# Mutating a nanobody against a SAM-dependent methyltransferase

The target, a SAM-dependent methyltransferase from unclassified Flavobacteriales: MEKSKMKKMKWFENWFDSKYYQILYKNRNQEEAKLLIDNLINKFKPNKYSCFLDLCCGNGRHATYLNKQGFKVDGVDLSDKSLNIARKNKNQNLNFYCEDMREYVKNNKYDFILNLFTSFGYFETKQDNLRVIKNSCKSLKINGYFIIDFFNSEIIKKNIIEKEIKIINDIIFKINKSYDKEFIYKQIEINDKGSKYTFTEKVRLLNKSSFIDLSKGLNLRLEETFGDYYLNPFNELNSDRLIIVFKKINNYE

The starting nanobody: QLQLVESGGGLVQAGGSLRLSCTASGFTFRMGWFRQGPGKEREFVASIYAYGGGTNYADSVKGRFTISRDNAKNTLYLQMNSLKSEDTAVYYCAAFSLLPGFGGGPGYDVDYWGKGTRVTVSS

Structure prediction before any mutation:
Amino acid sequence: MEKSKMKKMKWFENWFDSKYYQILYKNRNQEEAKLLIDNLINKFKPNKYSCFLDLCCGNGRHATYLNKQGFKVDGVDLSDKSLNIARKNKNQNLNFYCEDMREYVKNNKYDFILNLFTSFGYFETKQDNLRVIKNSCKSLKINGYFIIDFFNSEIIKKNIIEKEIKIINDIIFKINKSYDKEFIYKQIEINDKGSKYTFTEKVRLLNKSSFIDLSKGLNLRLEETFGDYYLNPFNELNSDRLIIVFKKINNYE
Amino acid sequence: QLQLVESGGGLVQAGGSLRLSCTASGFTFRMGWFRQGPGKEREFVASIYAYGGGTNYADSVKGRFTISRDNAKNTLYLQMNSLKSEDTAVYYCAAFSLLPGFGGGPGYDVDYWGKGTRVTVSS
Repeated sequence: MEKSKMKKMKWFENWFDSKYYQILYKNRNQEEAKLLIDNLINKFKPNKYSCFLDLCCGNGRHATYLNKQGFKVDGVDLSDKSLNIARKNKNQNLNFYCEDMREYVKNNKYDFILNLFTSFGYFETKQDNLRVIKNSCKSLKINGYFIIDFFNSEIIKKNIIEKEIKIINDIIFKINKSYDKEFIYKQIEINDKGSKYTFTEKVRLLNKSSFIDLSKGLNLRLEETFGDYYLNPFNELNSDRLIIVFKKINNYE
Repeated sequence: QLQLVESGGGLVQAGGSLRLSCTASGFTFRMGWFRQGPGKEREFVASIYAYGGGTNYADSVKGRFTISRDNAKNTLYLQMNSLKSEDTAVYYCAAFSLLPGFGGGPGYDVDYWGKGTRVTVSS
């Protein structure tokens, strides 16, 4: 199935490969990546030879940092522009693939699969989300972990900032946010020296129950839920994030 | 619209201390401080999560600066000790986005900035 070859590109394919995506989010720094990764390593104590998949790795910040800690890391992303940045750090134990995470499978290869920083939930259909989880389960080794970092949908809905304007390198970004029962939307209107563009980020409003439902019938057991990058327990009313840890089990029980 | 107002900047001798404050017009979950030194780009200093979620610091300020907040007063603080001439900058209060870009992670995407408060560290 060649969904990426349909007559019209999906919003996430157009947006994530756009130079404006890179510009709008370029001011991310390594300290946030370092914080989350350090705390995950301290919690799960991966052995020296652990193999990681950074699923939707973007420009490779987290994959690169993990590799510098001594781990074998594969990064997967749809954006060739992001991966061109990531590949500058490529080595024999750090590799990047331009692949759709709905299609990417490496049977029983990874001790850890990370889907961090709200890189899940932008697919239109629940079946697409199910494909990602199913394929991730196939790609995990037994006793391996699938870790998903998502926003806390209840806190976002209660605290949404509907309108904002950002100016970066003389480019004006007008951002309008809204939500319905299924999705949250971020409409981004861009004025680049008179040239005008509009993009929409659209992310499904998933909660803890949603992720549990998506895992049903798979060899994945819910092990932990955390609410922030210090891995404090998840609280739906107070937590900034929803971090879900699934463990691949043998024997379906 | 969320507004952020910094205070507490000033002139201080190297080795001295200052405490910055930032009052927000409403609640937000992640807040932090950035700074911009002469001829430099704006850089991250520290961030704090609401509700006991912890803190993060740039390597250059670890052990010298302490970020804290009072959620009831919507006020963010930065205690700066053992100040160095390199700490001279305009310090900006920031409210981070709860809904940053996708695929590359949230990072320090900022929804709102304060106007800044100037800190000058003299030798």

The site spans helices, strands and loops. The binder's long CDR3 loop reaches an aromatic patch around target Phe16 and Tyr21 and pairs with target Lys166 and Lys177, while its CDR2 region meets target Glu32 and Tyr230. Numbering is sequential along each chain, following no antibody scheme.

All structures and outcomes here are computed, so experiments might disagree. Each mutant is made from the incumbent, the best design so far.

## Y49F and G101M

If Y49F and G101M were the only differences, would binding remain the same?

No, it is predicted to decrease, so the starting design stays. Phe49 lacks the hydroxyl of binder Tyr49, which hydrogen-bonds to target Glu32. Met101 adds a long side chain where glycine grazes target Tyr21 and Tyr25. The mutant has no reliable pose to show which change matters.

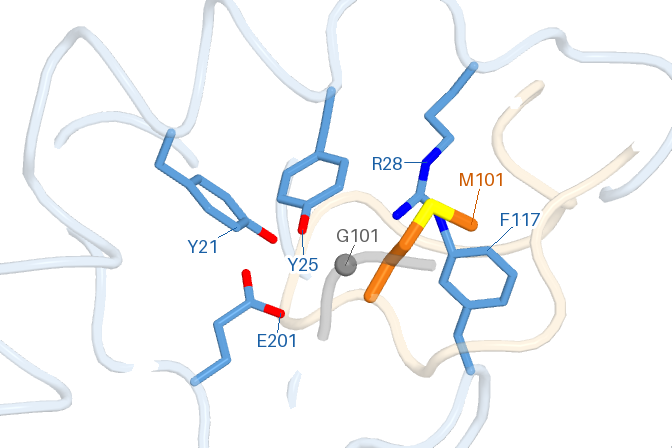
G101M beside target Tyr21, Tyr25 and Arg28, with the old side chain gray, the new orange and target residues blue. In every panel, a dashed line is a polar contact in that particular model; a bond that most other predictions lack is treated as absent in the text.

## F29N, G105V and D111N

Do F29N, G105V and D111N tend to improve or spoil binding?

They tend to spoil it in the prediction, and are dropped. Binder Phe29 rests against target Ile155, Gly105 bonds through its backbone to target Arg28, and Asp111 forms a salt bridge with target Lys177. Losing hydrophobic surface and charge could hurt, though the new pose is uncertain.

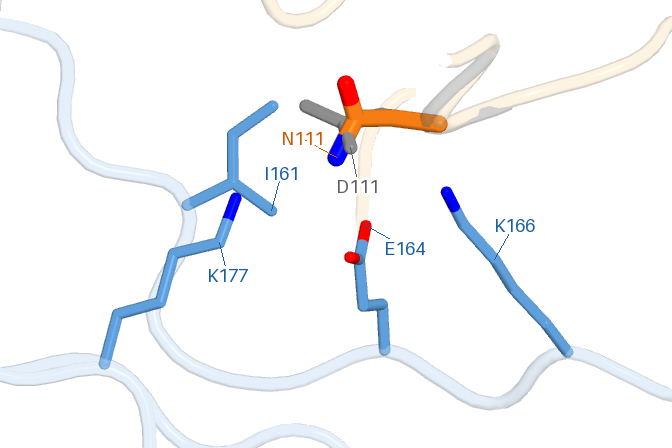
D111N laid onto the incumbent's pose, near target Glu164, Lys166 and Lys177.

## L99R and G104Y

Does the L99R, G104Y mutant bind more or less avidly than the incumbent?

Less avidly, as modelled, so neither mutation stays. Binder Leu99 lies against target Ile184 and Lys186, where arginine might meet charge repulsion. Tyr104 adds bulk where glycine skims target Arg28 and His62. Without a dependable pose, the cause remains open.

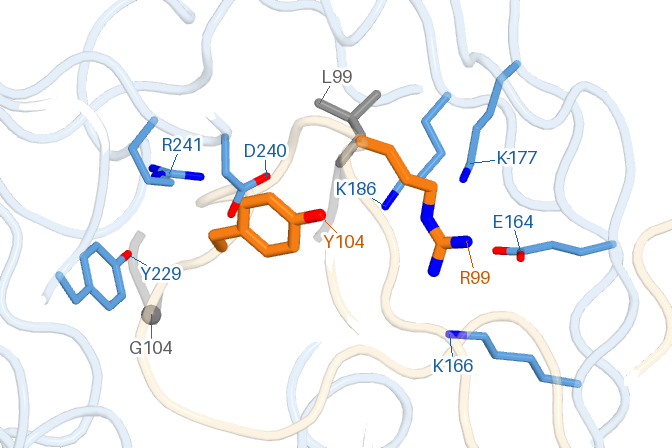
G104Y and L99R laid onto the incumbent's pose, with target Lys166, Lys177, Lys186 and Asp240.

## P100Y, F102W and G105L

Are P100Y, F102W and G105L a gain or a loss for binding?

Seemingly a loss, by prediction, and the incumbent holds. Binder Phe102 nestles among target Trp11, Phe16 and Val203, while Pro100 only brushes the surface and Gly105 bonds to target Arg28. Enlarging all three may crowd the loop, but the mutant cannot be placed reliably.

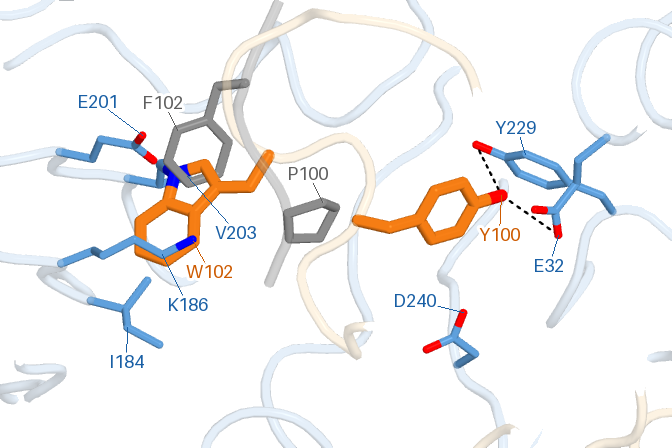
F102W and P100Y with target Ile184, Lys186, Glu201 and Val203.

## R30G and F102Y

Would the R30G, F102Y mutant outcompete the incumbent?

No, it is expected to lose, and is set aside. Removing binder Arg30 forfeits a salt bridge to target Glu32, and Tyr102 brings a hydroxyl to a position in largely nonpolar surroundings. Either could cost binding; no trustworthy pose separates them.

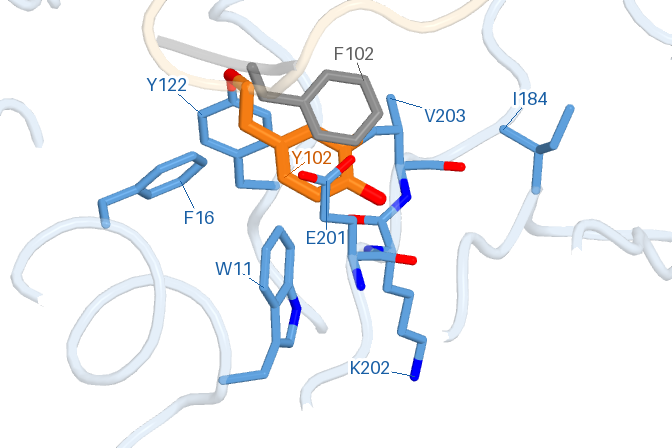
F102Y with target Trp11, Phe16, Tyr122 and Val203.

## G54S and P100F

Is G54S with P100F an upgrade?

No, more of a predicted sidegrade, and it is not kept. Binder Gly54 hardly reaches target Tyr230, and Pro100 only skirts target Tyr25 and Lys186. There may be little contact to lose, although the replacements' positions are unresolved.

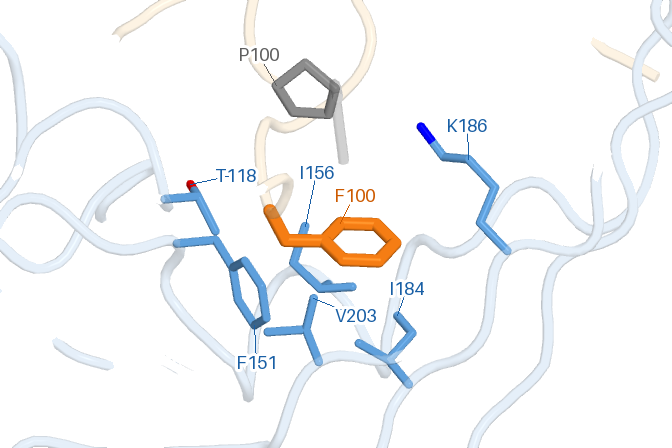
P100F laid onto the incumbent's pose, near target Phe151, Ile156 and Ile184.

## G103F, G105E and P106K

If only G103F, G105E and P106K changed, would binding remain the same?

Yes, roughly, as computed, so the incumbent remains. In a shifted pose, binder Phe103 turns glycine's glancing contact into packing against target Phe12, Phe16 and Tyr21. Glu105 retains the bond to target Arg28 and adds a salt bridge to target Arg61. Lys106 still meets target Phe117 and hydrogen-bonds to the target backbone at Cys56 and Leu116.

However, binder Phe102 loses its contact with target Phe16 and its bond to target Tyr21, which may offset those gains.

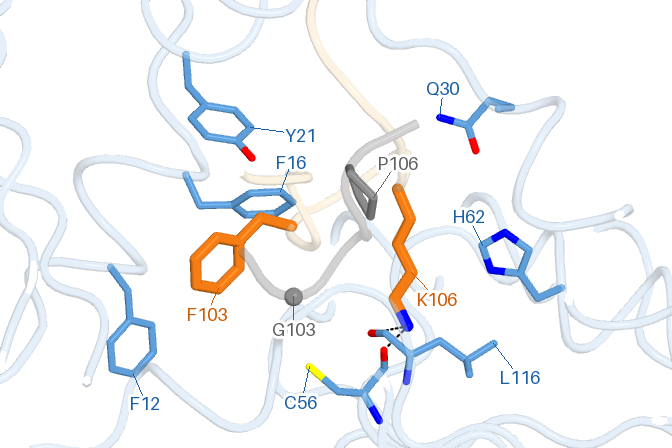
P106K and G103F near target Phe16, Tyr21, Cys56 and Leu116, with the old binder laid onto the new pose.

## G104M and D111N

Does combining G104M and D111N improve or spoil binding?

It is predicted to spoil it, and both are discarded. Methionine replaces a binder glycine that lightly touches target Arg28, and no clear pose emerges. This second setback involving D111N suggests that the salt bridge to target Lys177 matters, though neither mutant isolates it.

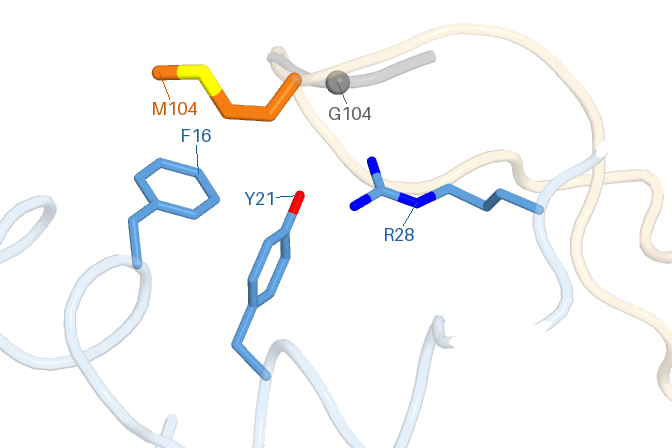
G104M beside target Phe16, Tyr21 and Arg28.

## G101E, G103I and G105E

Is binding more or less avid with G101E, G103I and G105E?

Less avid, by prediction, leaving the incumbent in place. Binder Gly101 and Gly103 graze target Tyr21, and Gly105 bonds to target Arg28; their replacements cannot be located with confidence. Glu105 is tolerated in an earlier combination, so the trouble may be charge at 101, near target Glu201, or lost loop flexibility.

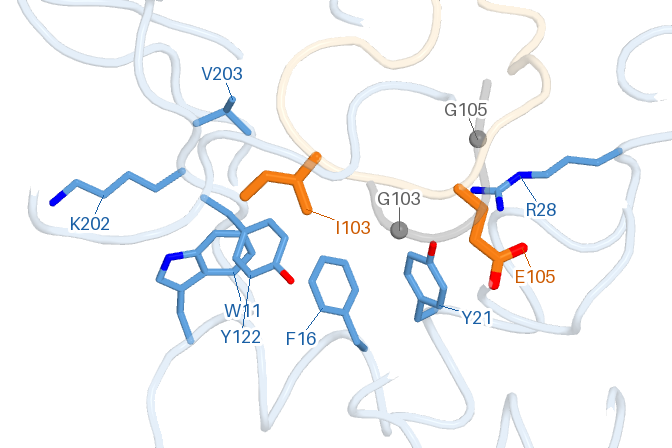
G103I and G105E laid onto the incumbent's pose, with target Phe16, Tyr21 and Arg28.

## T28A and P100F

Do T28A and P100F amount to a gain or a loss?

Seemingly neither: a computed wash, not carried forward. Binder position 28 has no stable target contact either way. Phe100, unlike the lightly engaged proline, presses against target Phe151, Ile184 and Lys186. But the pose shifts and binder Leu99 loses the latter two, suggesting that one residue merely takes over from its neighbour.

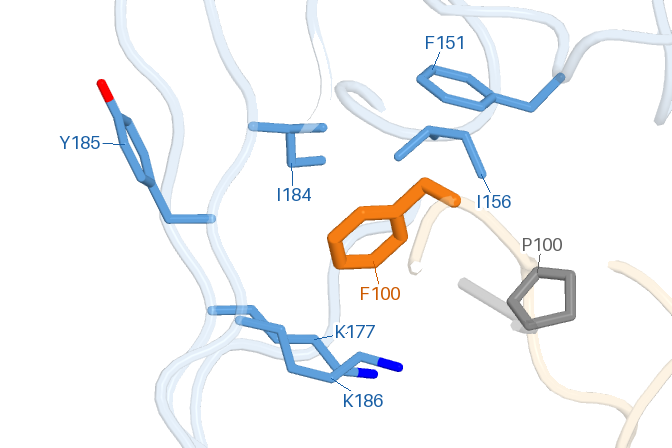
P100F near target Phe151, Ile184 and Lys186, with the old binder laid onto the new pose.

## F27L and N56Y

Would the F27L, N56Y mutant outcompete the incumbent?

Plausibly not; they look evenly matched in the prediction, and the incumbent stays. Leu27 gives up a faint contact with target Asn159. Tyr56 trades asparagine's hydrogen bond to the target backbone at Glu31 for one at Tyr229, and leans on target Tyr230. Binder Tyr49 meanwhile loses its bond to target Glu32, so the exchanges may cancel.

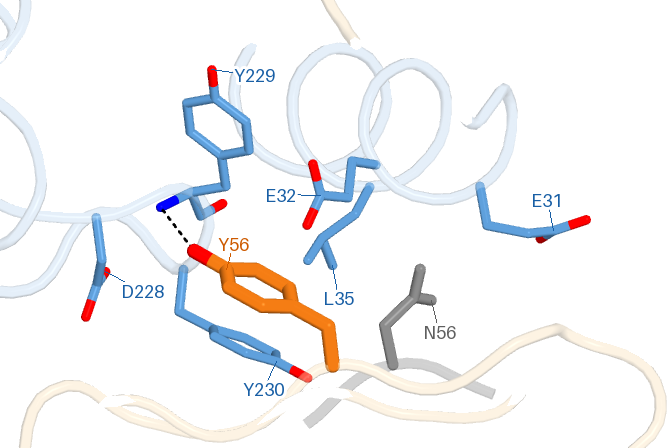
N56Y among target Glu31, Leu35, Tyr229 and Tyr230.

## S97Y and Y108K

Is S97Y with Y108K an upgrade?

No, a predicted downgrade, and it is dropped. Binder Tyr108 sits against target Asn29 and Glu32 and hydrogen-bonds to the latter's backbone, a fit lysine may not reproduce. Tyr97 adds a ring where serine just reaches target Lys177. The pose is too uncertain to assign blame.

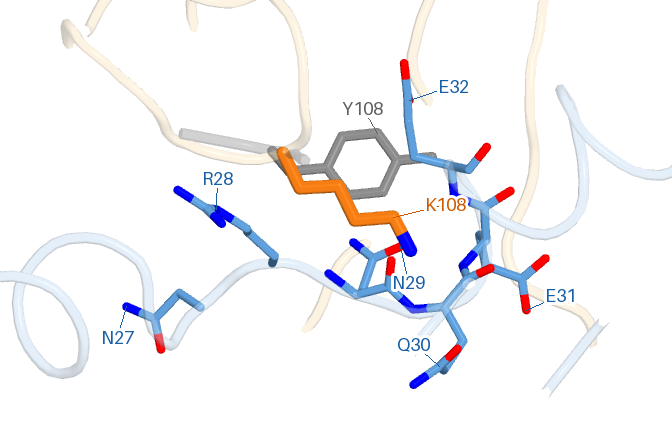
Y108K laid onto the incumbent's pose, beside target Asn29, Glu31 and Glu32.

## Y49W and F102L

If Y49W and F102L were the only differences, would binding remain the same?

No, it is predicted to increase, and this mutant becomes the incumbent. Binder Leu102 keeps phenylalanine's contacts with target Trp11, Phe16 and Val203 and its backbone bond to target Tyr21, while exchanging target Glu201 for Tyr122. Trp49 loses tyrosine's contacts with target Glu32 and Tyr230 and only brushes target Asp240. Leucine may fit the aromatic pocket better, but the contacts do not clearly explain the gain, and neither mutation is tested alone.

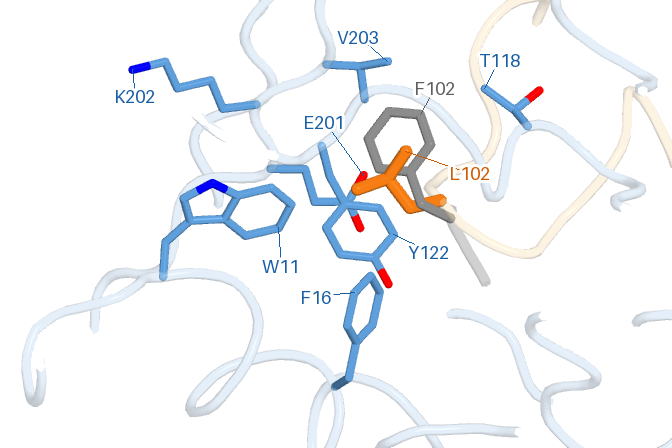
F102L among target Trp11, Phe16, Tyr122 and Val203.

## F29P, G54N and G101I

Do F29P, G54N and G101I tend to improve or spoil the new incumbent's binding?

They improve predicted binding greatly, and all are kept. Two barely engaged binder glycines acquire working side chains: Asn54 hydrogen-bonds to target Asp228 and rests on Tyr230, while Ile101 packs against target Tyr21, Tyr25 and Arg28. Pro29 keeps target Asn159 but loses Ile155. Elsewhere, binder Ser97 gains a hydrogen bond to target Lys177, and Pro106 a backbone bond to target Arg28. Matching an amide to an acid and a hydrocarbon to aromatic rings plausibly helps, though the credit belongs to the trio.

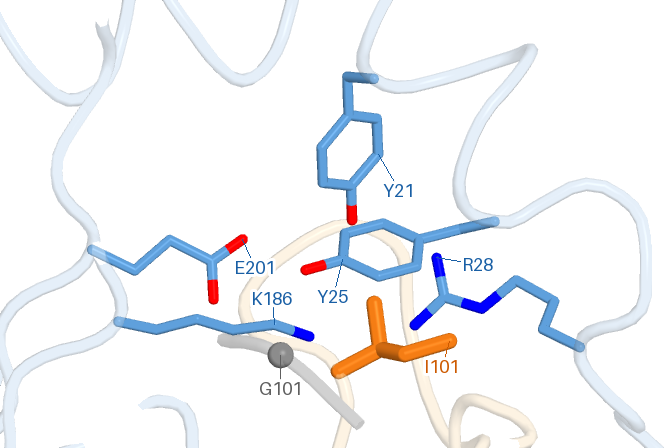
G101I beside target Tyr21, Tyr25 and Arg28.

## The resulting design

The best design overall carries F29P, Y49W, G54N, G101I and F102L: QLQLVESGGGLVQAGGSLRLSCTASGFTPRMGWFRQGPGKEREFVASIWAYGGNTNYADSVKGRFTISRDNAKNTLYLQMNSLKSEDTAVYYCAAFSLLPILGGGPGYDVDYWGKGTRVTVSS

Its predicted binding is far better than the starting nanobody's, with moderate confidence in the interface. Here binder Trp49 settles against target Ile155, Ser239 and Asp240.

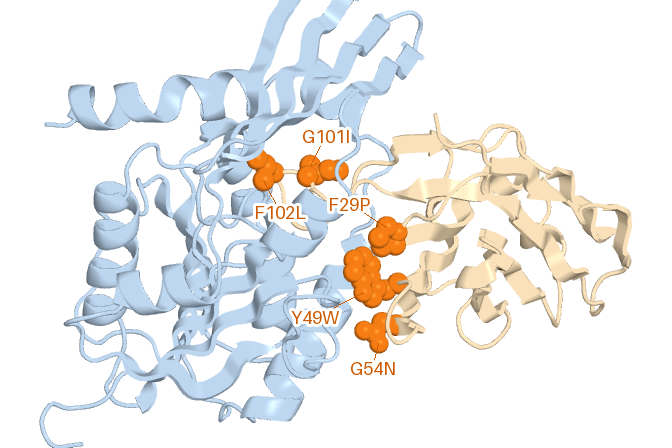
The whole final complex, target pale blue and binder pale orange, with mutated side chains as orange spheres.

## What does this target want from a binder?

The predictions favor aliphatic side chains in CDR3: Leu99 against target Phe151 and Ile184, Ile101 against target Tyr21 and Tyr25, and Leu102 among target Phe16, Tyr122 and Val203. Binder Gly103, Gly105 and Pro106 hold target Arg28 through their backbones.

Around that core, they favor complementary polar groups: binder Arg30 with target Glu32 and Asp240, Asn54 with target Asp228, Tyr108 with target Asp240 and Arg241, and Asp109 and Asp111 with target Lys166 and Lys177, respectively.

They disfavor combinations that remove the charge at binder position 30 or 111, put charge at 99, 101 or 108, or enlarge the ring at 102. Hydrophobicity alone is no guarantee: Met101 appears in a losing mutant, and phenylalanine at 100 or 103 accompanies no net gain. Because every mutant combines mutations, these preferences are inferences, but they point toward adding contacts while preserving the loop's existing pose.